A binder for this site on Utp24, a 30S processome protein from a Candidatus Bathyarchaeota archaeon, has to deal with two kinds of chemistry at once. Oily phenylalanine, proline and leucine side chains share a mostly helical surface with basic groups, acidic groups and a short loop. Covering nonpolar surface is generally favorable, but any polar group covered along with it loses its water and needs a new partner.

The target sequence was: MPIKIILDSNFLLIPFQFGVNIFEAIEDLLDRNIEFIVLPQIIEEVKRIANGMGNDSRGAKLALKLIEERCKVLDLEGIKGLGVDESIVRAAVKLGAAVATNDKELRRKLRSKGIPTIFLRERSHLDIDGYIP

The starting design, a helical minibinder of 86 residues, was: DDREDFRDLAEFLIERFDQDPEDRTEAKREIRSLAREWLNDEIDQEESLERMIDIAEDQMEEAEEADDRERRNRYSFVLELYSIFQ

Co-folded model of the target and the binder:
Amino acid sequence: MPIKIILDSNFLLIPFQFGVNIFEAIEDLLDRNIEFIVLPQIIEEVKRIANGMGNDSRGAKLALKLIEERCKVLDLEGIKGLGVDESIVRAAVKLGAAVATNDKELRRKLRSKGIPTIFLRERSHLDIDGYIP
Amino acid sequence: DDREDFRDLAEFLIERFDQDPEDRTEAKREIRSLAREWLNDEIDQEESLERMIDIAEDQMEEAEEADDRERRNRYSFVLELYSIFQ
Repeated sequence: MPIKIILDSNFLLIPFQFGVNIFEAIEDLLDRNIEFIVLPQIIEEVKRIANGMGNDSRGAKLALKLIEERCKVLDLEGIKGLGVDESIVRAAVKLGAAVATNDKELRRKLRSKGIPTIFLRERSHLDIDGYIP
Repeated sequence: DDREDFRDLAEFLIERFDQDPEDRTEAKREIRSLAREWLNDEIDQEESLERMIDIAEDQMEEAEEADDRERRNRYSFVLELYSIFQ
């Protein structure tokens, strides 16, 4: 039974910002079968970055291709109209998933609900806060 | 459009690989040179990818032998990108 990991938009940009293969790094960290999940709201956020003029626009275009290759896009009932962070929390509870994110406020919120998080440490490697059964 | 998508990869490799001062640099220069050769129509996409893949695989093997996890992971990422375009 694969472990489900929901990826935040900032996490999907890490490979292009820091040269870290997040998919392999998560697989090595957990040593389990993993299903990487991306919510539609996260896809839209990555698309906006890809179409913008910022430094991350090219990485975001390439990230969209990695999402097609490595991730499952799940549109869940009950998350439409929620903010991105609330959507992630709701989806994590619904799916029994961990969440990969560097957003410190989101990590605190997830921790308060007992949801495990994966985050980037020192711009180079991943670590986990919490326990994945 | 495969060509436009591959241009995004080539330009990412040129921009990104110049910005990492800790990467030991011959492989990085070769990958960047291949990206530029493709942009200048000096080699085709298949040849560019094949040579970039060989370089990245060699780098992963060297990193694994040296127990250099960051380098291994970095070139693993580069290989994953190349697989999209094969």

All structures, and every rise or fall in binding described here, were computed predictions that no measurement confirmed.

In the starting model, the binder presented its first and fourth helices to the target. Helix 1 laid Phe12 against the target's Phe16, Arg58 and Leu62, and directed acidic side chains at the target's Arg58 and Lys65. Helix 4 brought Phe77, Leu81 and Ile84 to the nonpolar surface around the target's Phe16 and Leu66, while its Asn73, Ser76 and Glu80 gathered around the target's Asn21. A script chose the edits, and each candidate was built from and compared with the current lead, the best design up to that point.

The first candidate carried F12E, in helix 1, and came out far behind in the prediction. The phenylalanine ring had rested against the target's Phe16, Arg58 and Leu62, whereas glutamate found no lasting partner. The binder's Asp5 also lost its salt bridge to the target's Lys65. An acid might look attractive near an arginine, but this position seemed to need a side chain that could cover nonpolar surface.

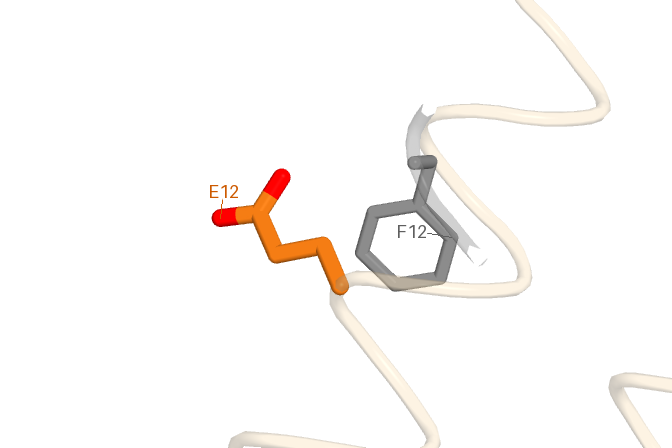
The F12E site, with the old binder laid onto the new pose, the old side chain in gray and the new one in orange; target residues, blue in close-ups, are too distant to appear here. In every panel, a dashed line is a polar contact in that particular model; the description keeps to bonds found in a majority of the models.

With S76H, in helix 4, predicted affinity decreased sharply. Serine's small hydroxyl had formed hydrogen bonds to the target's Asn21 and Glu24, and with histidine the binder could no longer be placed reliably on the target. Histidine can form hydrogen bonds too, so the bulk of its ring was a plausible cause.

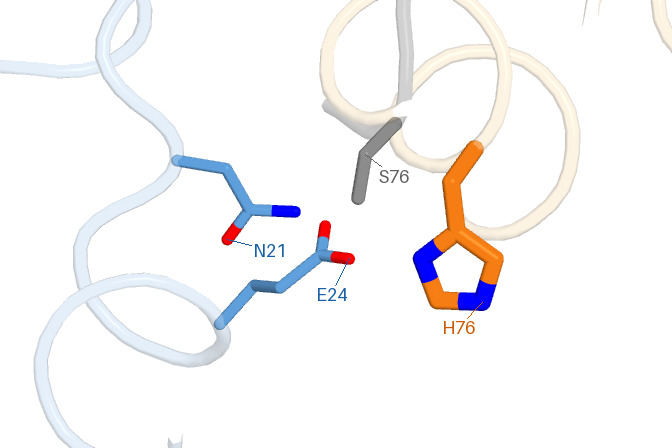
S76H on the binder, shown with the target's Asn21 and Glu24.

L81R, on the same helix, had a strongly negative predicted effect. Leucine had sat against the target's Phe16 and Leu66, and the arginine version yielded no trustworthy bound arrangement. Burying a charged group between such residues would cost it its water with little in return, which probably accounted for the result.

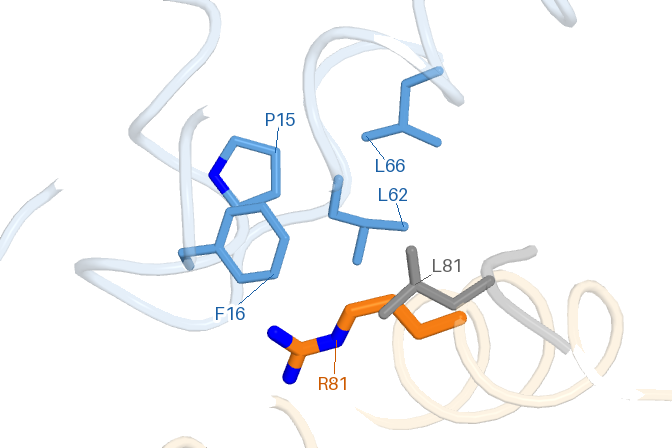
L81R beside the target's Pro15, Phe16, Leu62 and Leu66.

The next candidate, S76T, added a methyl group to the binder's serine, and its predicted affinity was lower. Threonine still hydrogen-bonded to the target's Asn21, but the bond to Glu24 was gone. Elsewhere, the binder's Leu81 slipped off the target's Leu66, although the binder's Arg72 gained a salt bridge to the target's Asp28. Even a small branch appeared to disturb how helix 4 was seated.

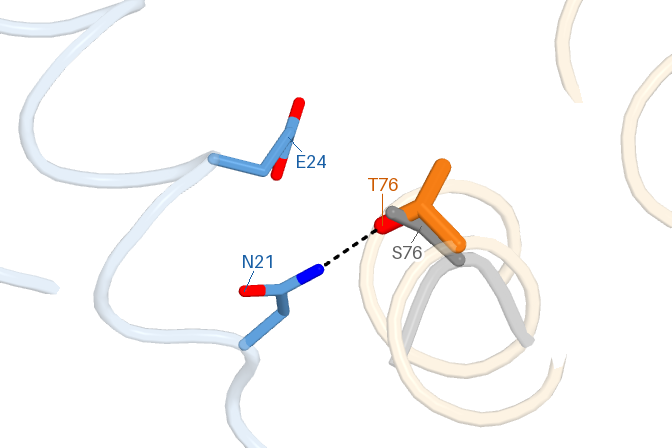
S76T with Asn21 and Glu24 of the target.

S76N put an amide at the same position and came out a long way behind in the prediction. In place of serine's hydrogen bonds to the target's Asn21 and Glu24, there was no dependable model of the complex to inspect. Histidine, threonine and asparagine are all polar and all larger than serine, so together they suggested that space was the constraint here.

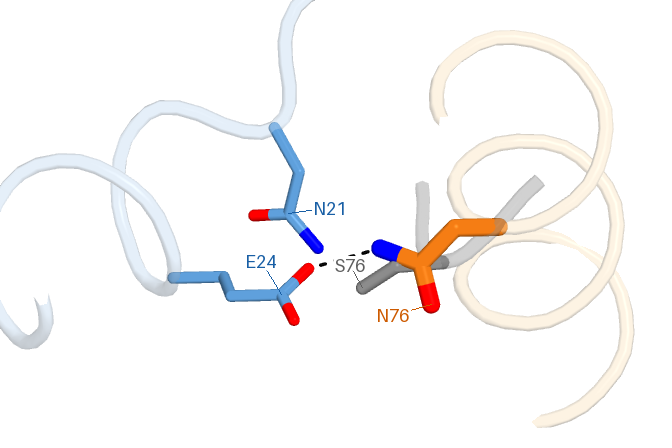
S76N near the target's Asn21 and Glu24.

For E70T, in helix 4, predicted affinity was essentially unchanged, and the starting design remained the current lead. Glutamate had touched and hydrogen-bonded to the target's Ser124, while the shorter threonine made no persistent contact. That bond apparently contributed little, as often happens when water can satisfy both partners equally well.

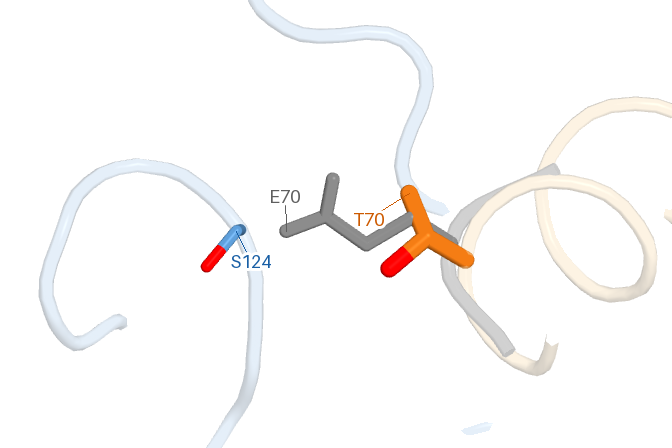
E70T and the target's Ser124.

E11Q removed a negative charge from helix 1 and finished about level in the prediction, so it was not kept. Glutamate had both leaned on the target's Arg58 and formed a salt bridge with it. Glutamine preserved only the packing, and the binder's Asp8 now packed against that arginine too. With the binder's Asp8 and Glu15 also pairing with Arg58, this particular charge may have been redundant.

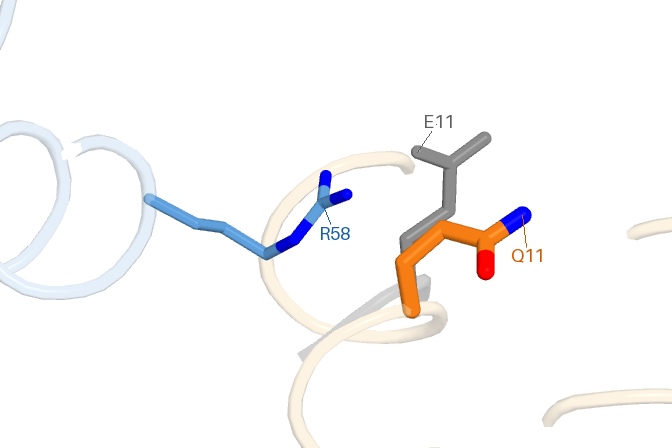
E11Q next to the target's Arg58.

The double edit D5W/D8W placed two tryptophans in helix 1, and predicted affinity was much lower. Asp5 had formed a salt bridge with the target's Lys65, and Asp8 with the target's Arg58. After the change, the binder had no convincing docked position. Lost charge pairing and crowding by the large rings were both possible causes, and the damage could not be assigned to either edit alone.

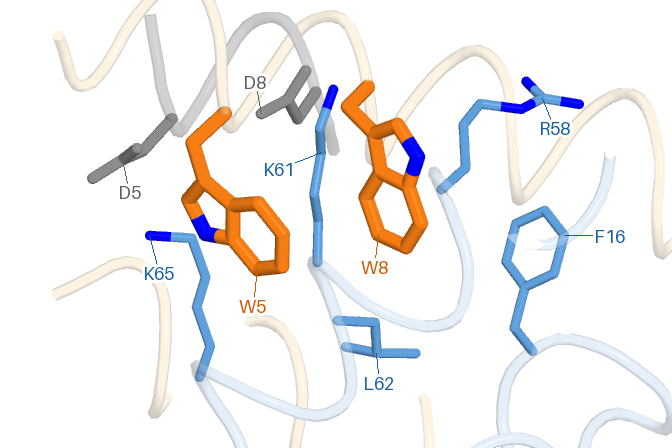
D5W/D8W with the target's Phe16, Arg58, Lys61, Leu62 and Lys65.

Back in helix 4, the predicted effect of E80I was negative. Glutamate had hydrogen-bonded to the target's Asn21, paired with Arg70, and lain against both Leu66 and Arg70. Isoleucine touched the target's Pro15, Asn21 and Leu66 but could supply neither polar interaction, and the binder's Ser76 lost its bond to the target's Glu24. New contacts from the binder's Asp2 and Leu9 did not make up the difference. The carboxylate seemed well suited to this border between polar and oily surface.

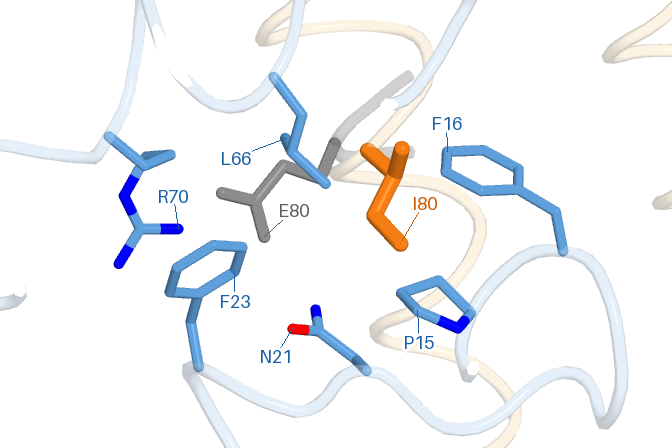
E80I among the target's Pro15, Phe16, Asn21, Phe23, Leu66 and Arg70.

With D5L, near the start of helix 1, predicted affinity increased, and this candidate became the current lead. Aspartate had engaged only the target's Lys65. Leucine gave up that salt bridge but nestled against the target's Lys61, Leu62 and Lys65, while the binder's Asp8 added packing on the target's Arg58. Lysine carries its charge at the end of a long hydrocarbon stem, so these residues probably offered a nonpolar cradle. The earlier tryptophan may have been too large for it, though the accompanying D8W left that uncertain.

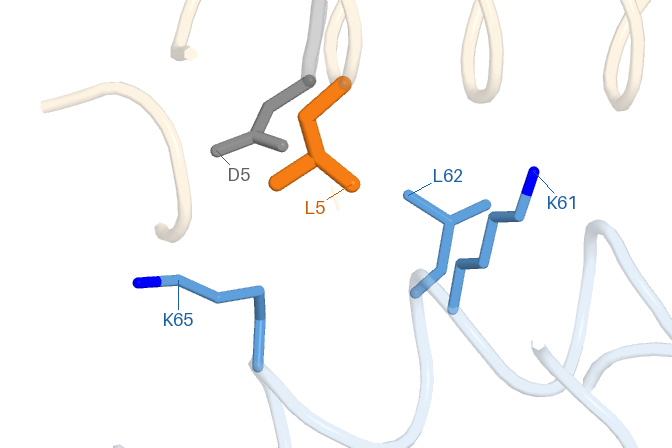
D5L with the target's Lys61, Leu62 and Lys65.

R16L, further along helix 1, came out ahead in the prediction and was carried forward with D5L. In the current lead, the arginine had only grazed the target's Phe18 and Gly19, whereas leucine settled against Gly19. Glycine leaves the neighboring backbone open to close approach, and a compact nonpolar side chain plausibly covered it better than a long, flexible, charged one. The binder's Glu80 also picked up contact with the target's Leu66.

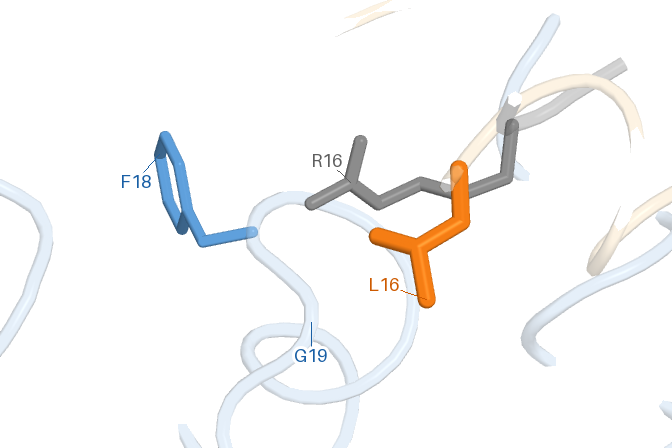
R16L beside the target's Phe18 and Gly19.

L81F introduced an aromatic ring into helix 4, and predicted affinity decreased. Phenylalanine retained leucine's contacts with the target's Phe16 and Leu66 and reached Leu62 as well. However, the binder's Phe77 stopped packing against the target's Asn21, as did the binder's Glu11 against the target's Arg58. The larger ring may have shifted the surrounding interface. Taken with L81R, this pointed to a position sensitive to both polarity and size.

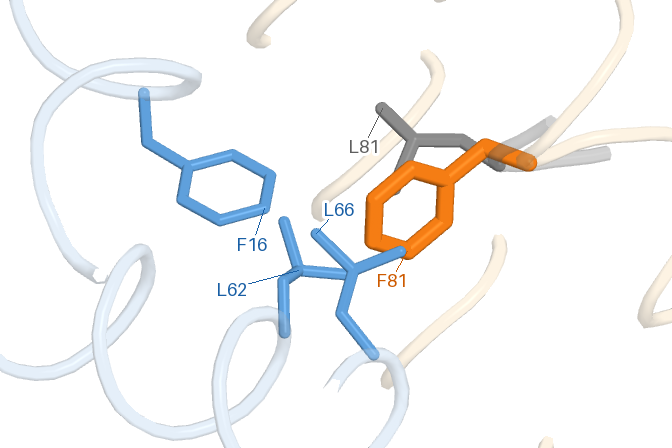
L81F and the target's Phe16, Leu62 and Leu66.

The charge reversal E11K, in helix 1, came out behind in the prediction. Lysine still lay along the target's Arg58, but the salt bridge was lost, and the binder's Phe77 and Leu81 lost touch with the target's Gly19 and Leu66, respectively. Because neutral glutamine had been tolerated here, repulsion between like charges was a likelier explanation than the missing bridge itself.

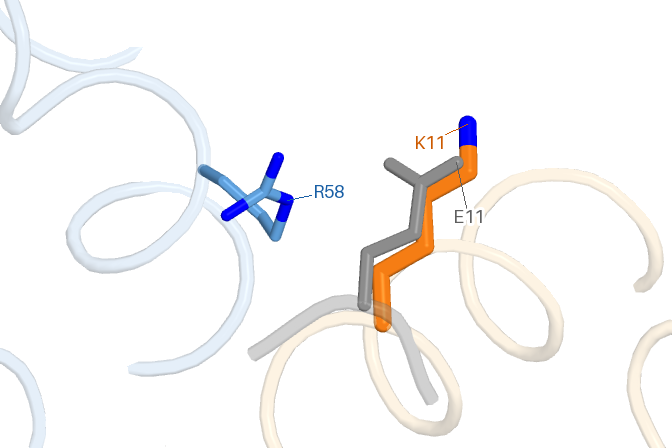
E11K alongside Arg58 of the target.

E4D shortened an acidic side chain early in helix 1, with a roughly neutral predicted effect, and the current lead stayed as it was. Neither glutamate nor aspartate made sustained contact with the target. Keeping the same charge at a position outside the interface gave little reason for a change.

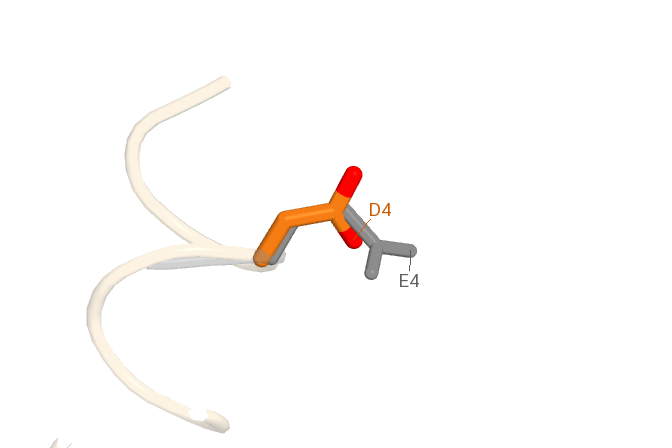
The E4D site, with no target residue near enough to be drawn.

Predicted affinity held about steady with I84L, near the end of helix 4, and isoleucine was retained. Both isomers rested on the target's Lys65, Leu66 and Glu69. This spot seemed indifferent to where a nonpolar side chain of that size branched.

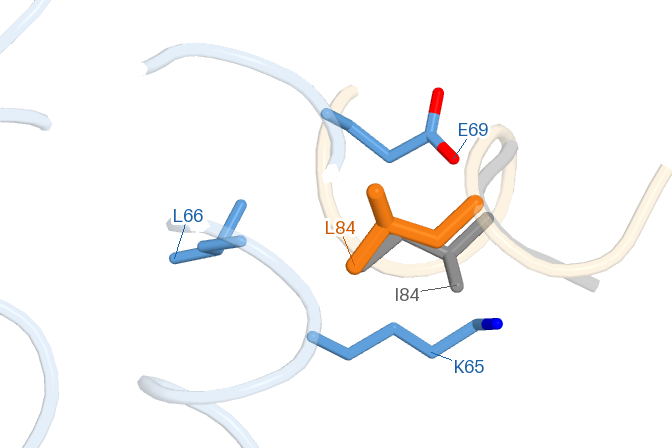
I84L with the target's Lys65, Leu66 and Glu69.

R72E reversed a charge in helix 4, and the predicted effect was negative. Arginine had formed a salt bridge with the target's Glu24, while glutamate held on to nothing, and the binder's Glu80 drew away from the target's Leu66. The target's Glu24 and Asp28 made this part of the site acidic, so another carboxylate was probably repelled. The result mirrored E11K with the signs exchanged.

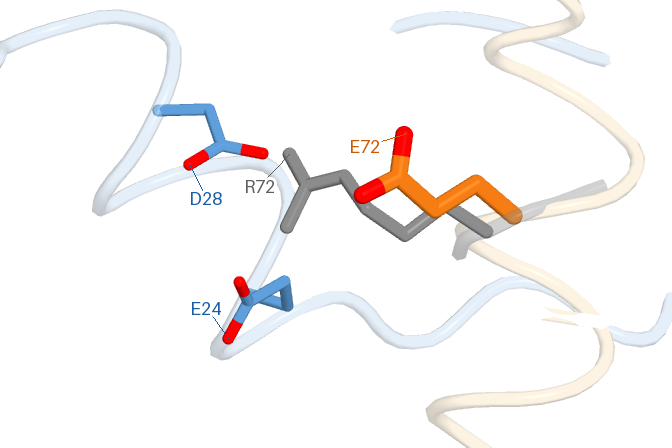
R72E near the target's Glu24 and Asp28.

F77L replaced a ring in helix 4 with a smaller aliphatic group, and predicted affinity was higher, so the edit joined D5L/R16L in the current lead. Phenylalanine had touched the target's Pro15, Phe16, Gly19, Asn21 and Leu66. Leucine kept only Pro15, Gly19 and Asn21, and the binder's Glu11 lost its packing on the target's Arg58. The contacts alone did not explain the gain, although leucine may have fitted beside the target's loop with less strain.

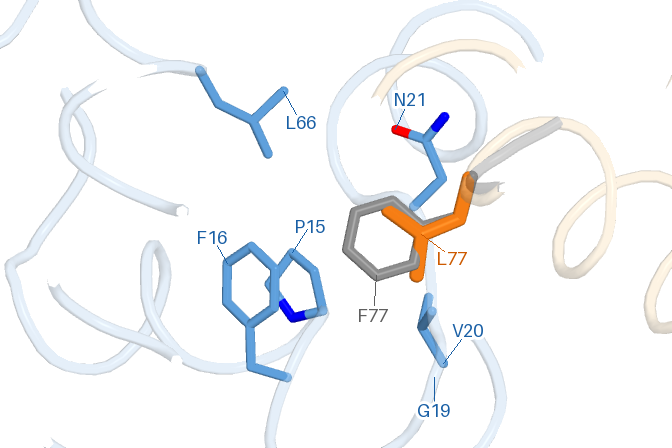
F77L among the target's Pro15, Phe16, Gly19, Val20, Asn21 and Leu66.

M60R, in helix 3, made no clear difference to predicted affinity and was not adopted. Neither methionine nor arginine engaged the target consistently. A hydrogen bond from the binder's Ser76 to the target's Glu24 reappeared in this model, without evident benefit.

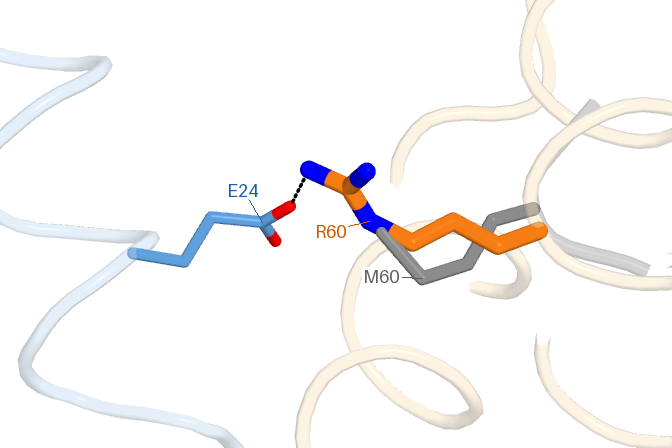
M60R shown with the target's Glu24.

E4D/D20T combined an edit in helix 1 with one in a binder loop, and it came out ahead in the prediction, so both were kept. Neither position had a stable contact with the target before or after, although the binder's Ile84 gained packing against the target's Leu66. E4D alone had been neutral in an earlier lead, which hinted at a role for D20T, but D20T was never tried alone. The gain therefore belonged to the pair, and its mechanism remained unclear.

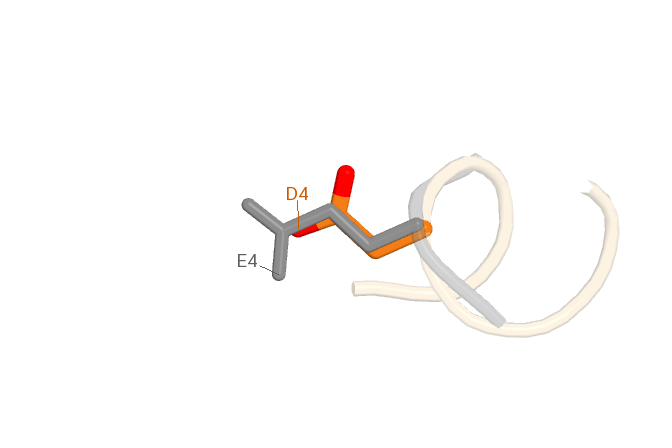
The E4D site in the E4D/D20T candidate, with no target residue within drawing distance.

The best design overall carried E4D/D5L/R16L/D20T/F77L. It came out far ahead of the starting design in the prediction, and its interface was modelled with confidence.

Its sequence was: DDRDLFRDLAEFLIELFDQTPEDRTEAKREIRSLAREWLNDEIDQEESLERMIDIAEDQMEEAEEADDRERRNRYSLVLELYSIFQ

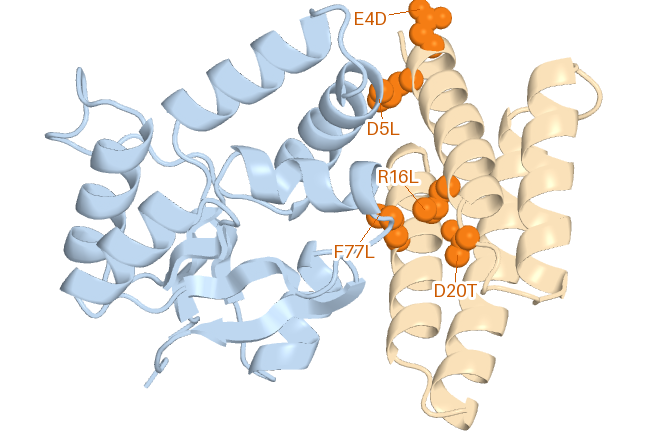
The whole final complex, with the target in pale blue, the binder in pale orange and the side chains that differ from the start as orange spheres.

For this target, the predictions favored a nonpolar contact surface built from closely fitting side chains. On the binder's helix 1, that meant Phe12 against the target's Phe16, leucine at position 5 against the target's Lys61, Leu62 and Lys65, and leucine at position 16 over the target's Gly19. On helix 4, leucine was preferred to phenylalanine both at position 77, beside the target's Pro15 and loop, and at position 81, against the target's Phe16 and Leu66. Either isoleucine or leucine served at binder position 84.

Around that surface, the predictions favored a small serine at binder position 76 and a glutamate at 80, both hydrogen-bonding to the target's Asn21, with the glutamate also pairing with Arg70. They preferred an acidic or neutral side chain at binder position 11, facing the target's Arg58, and a positive one at 72, facing the target's Glu24 and Asp28. The changes to avoid, by the same predictions, were charges at binder positions 12 and 81, larger replacements for Ser76, a nonpolar replacement for Glu80, paired tryptophans at 5 and 8, and like charges set opposite the target's Arg58 or Glu24.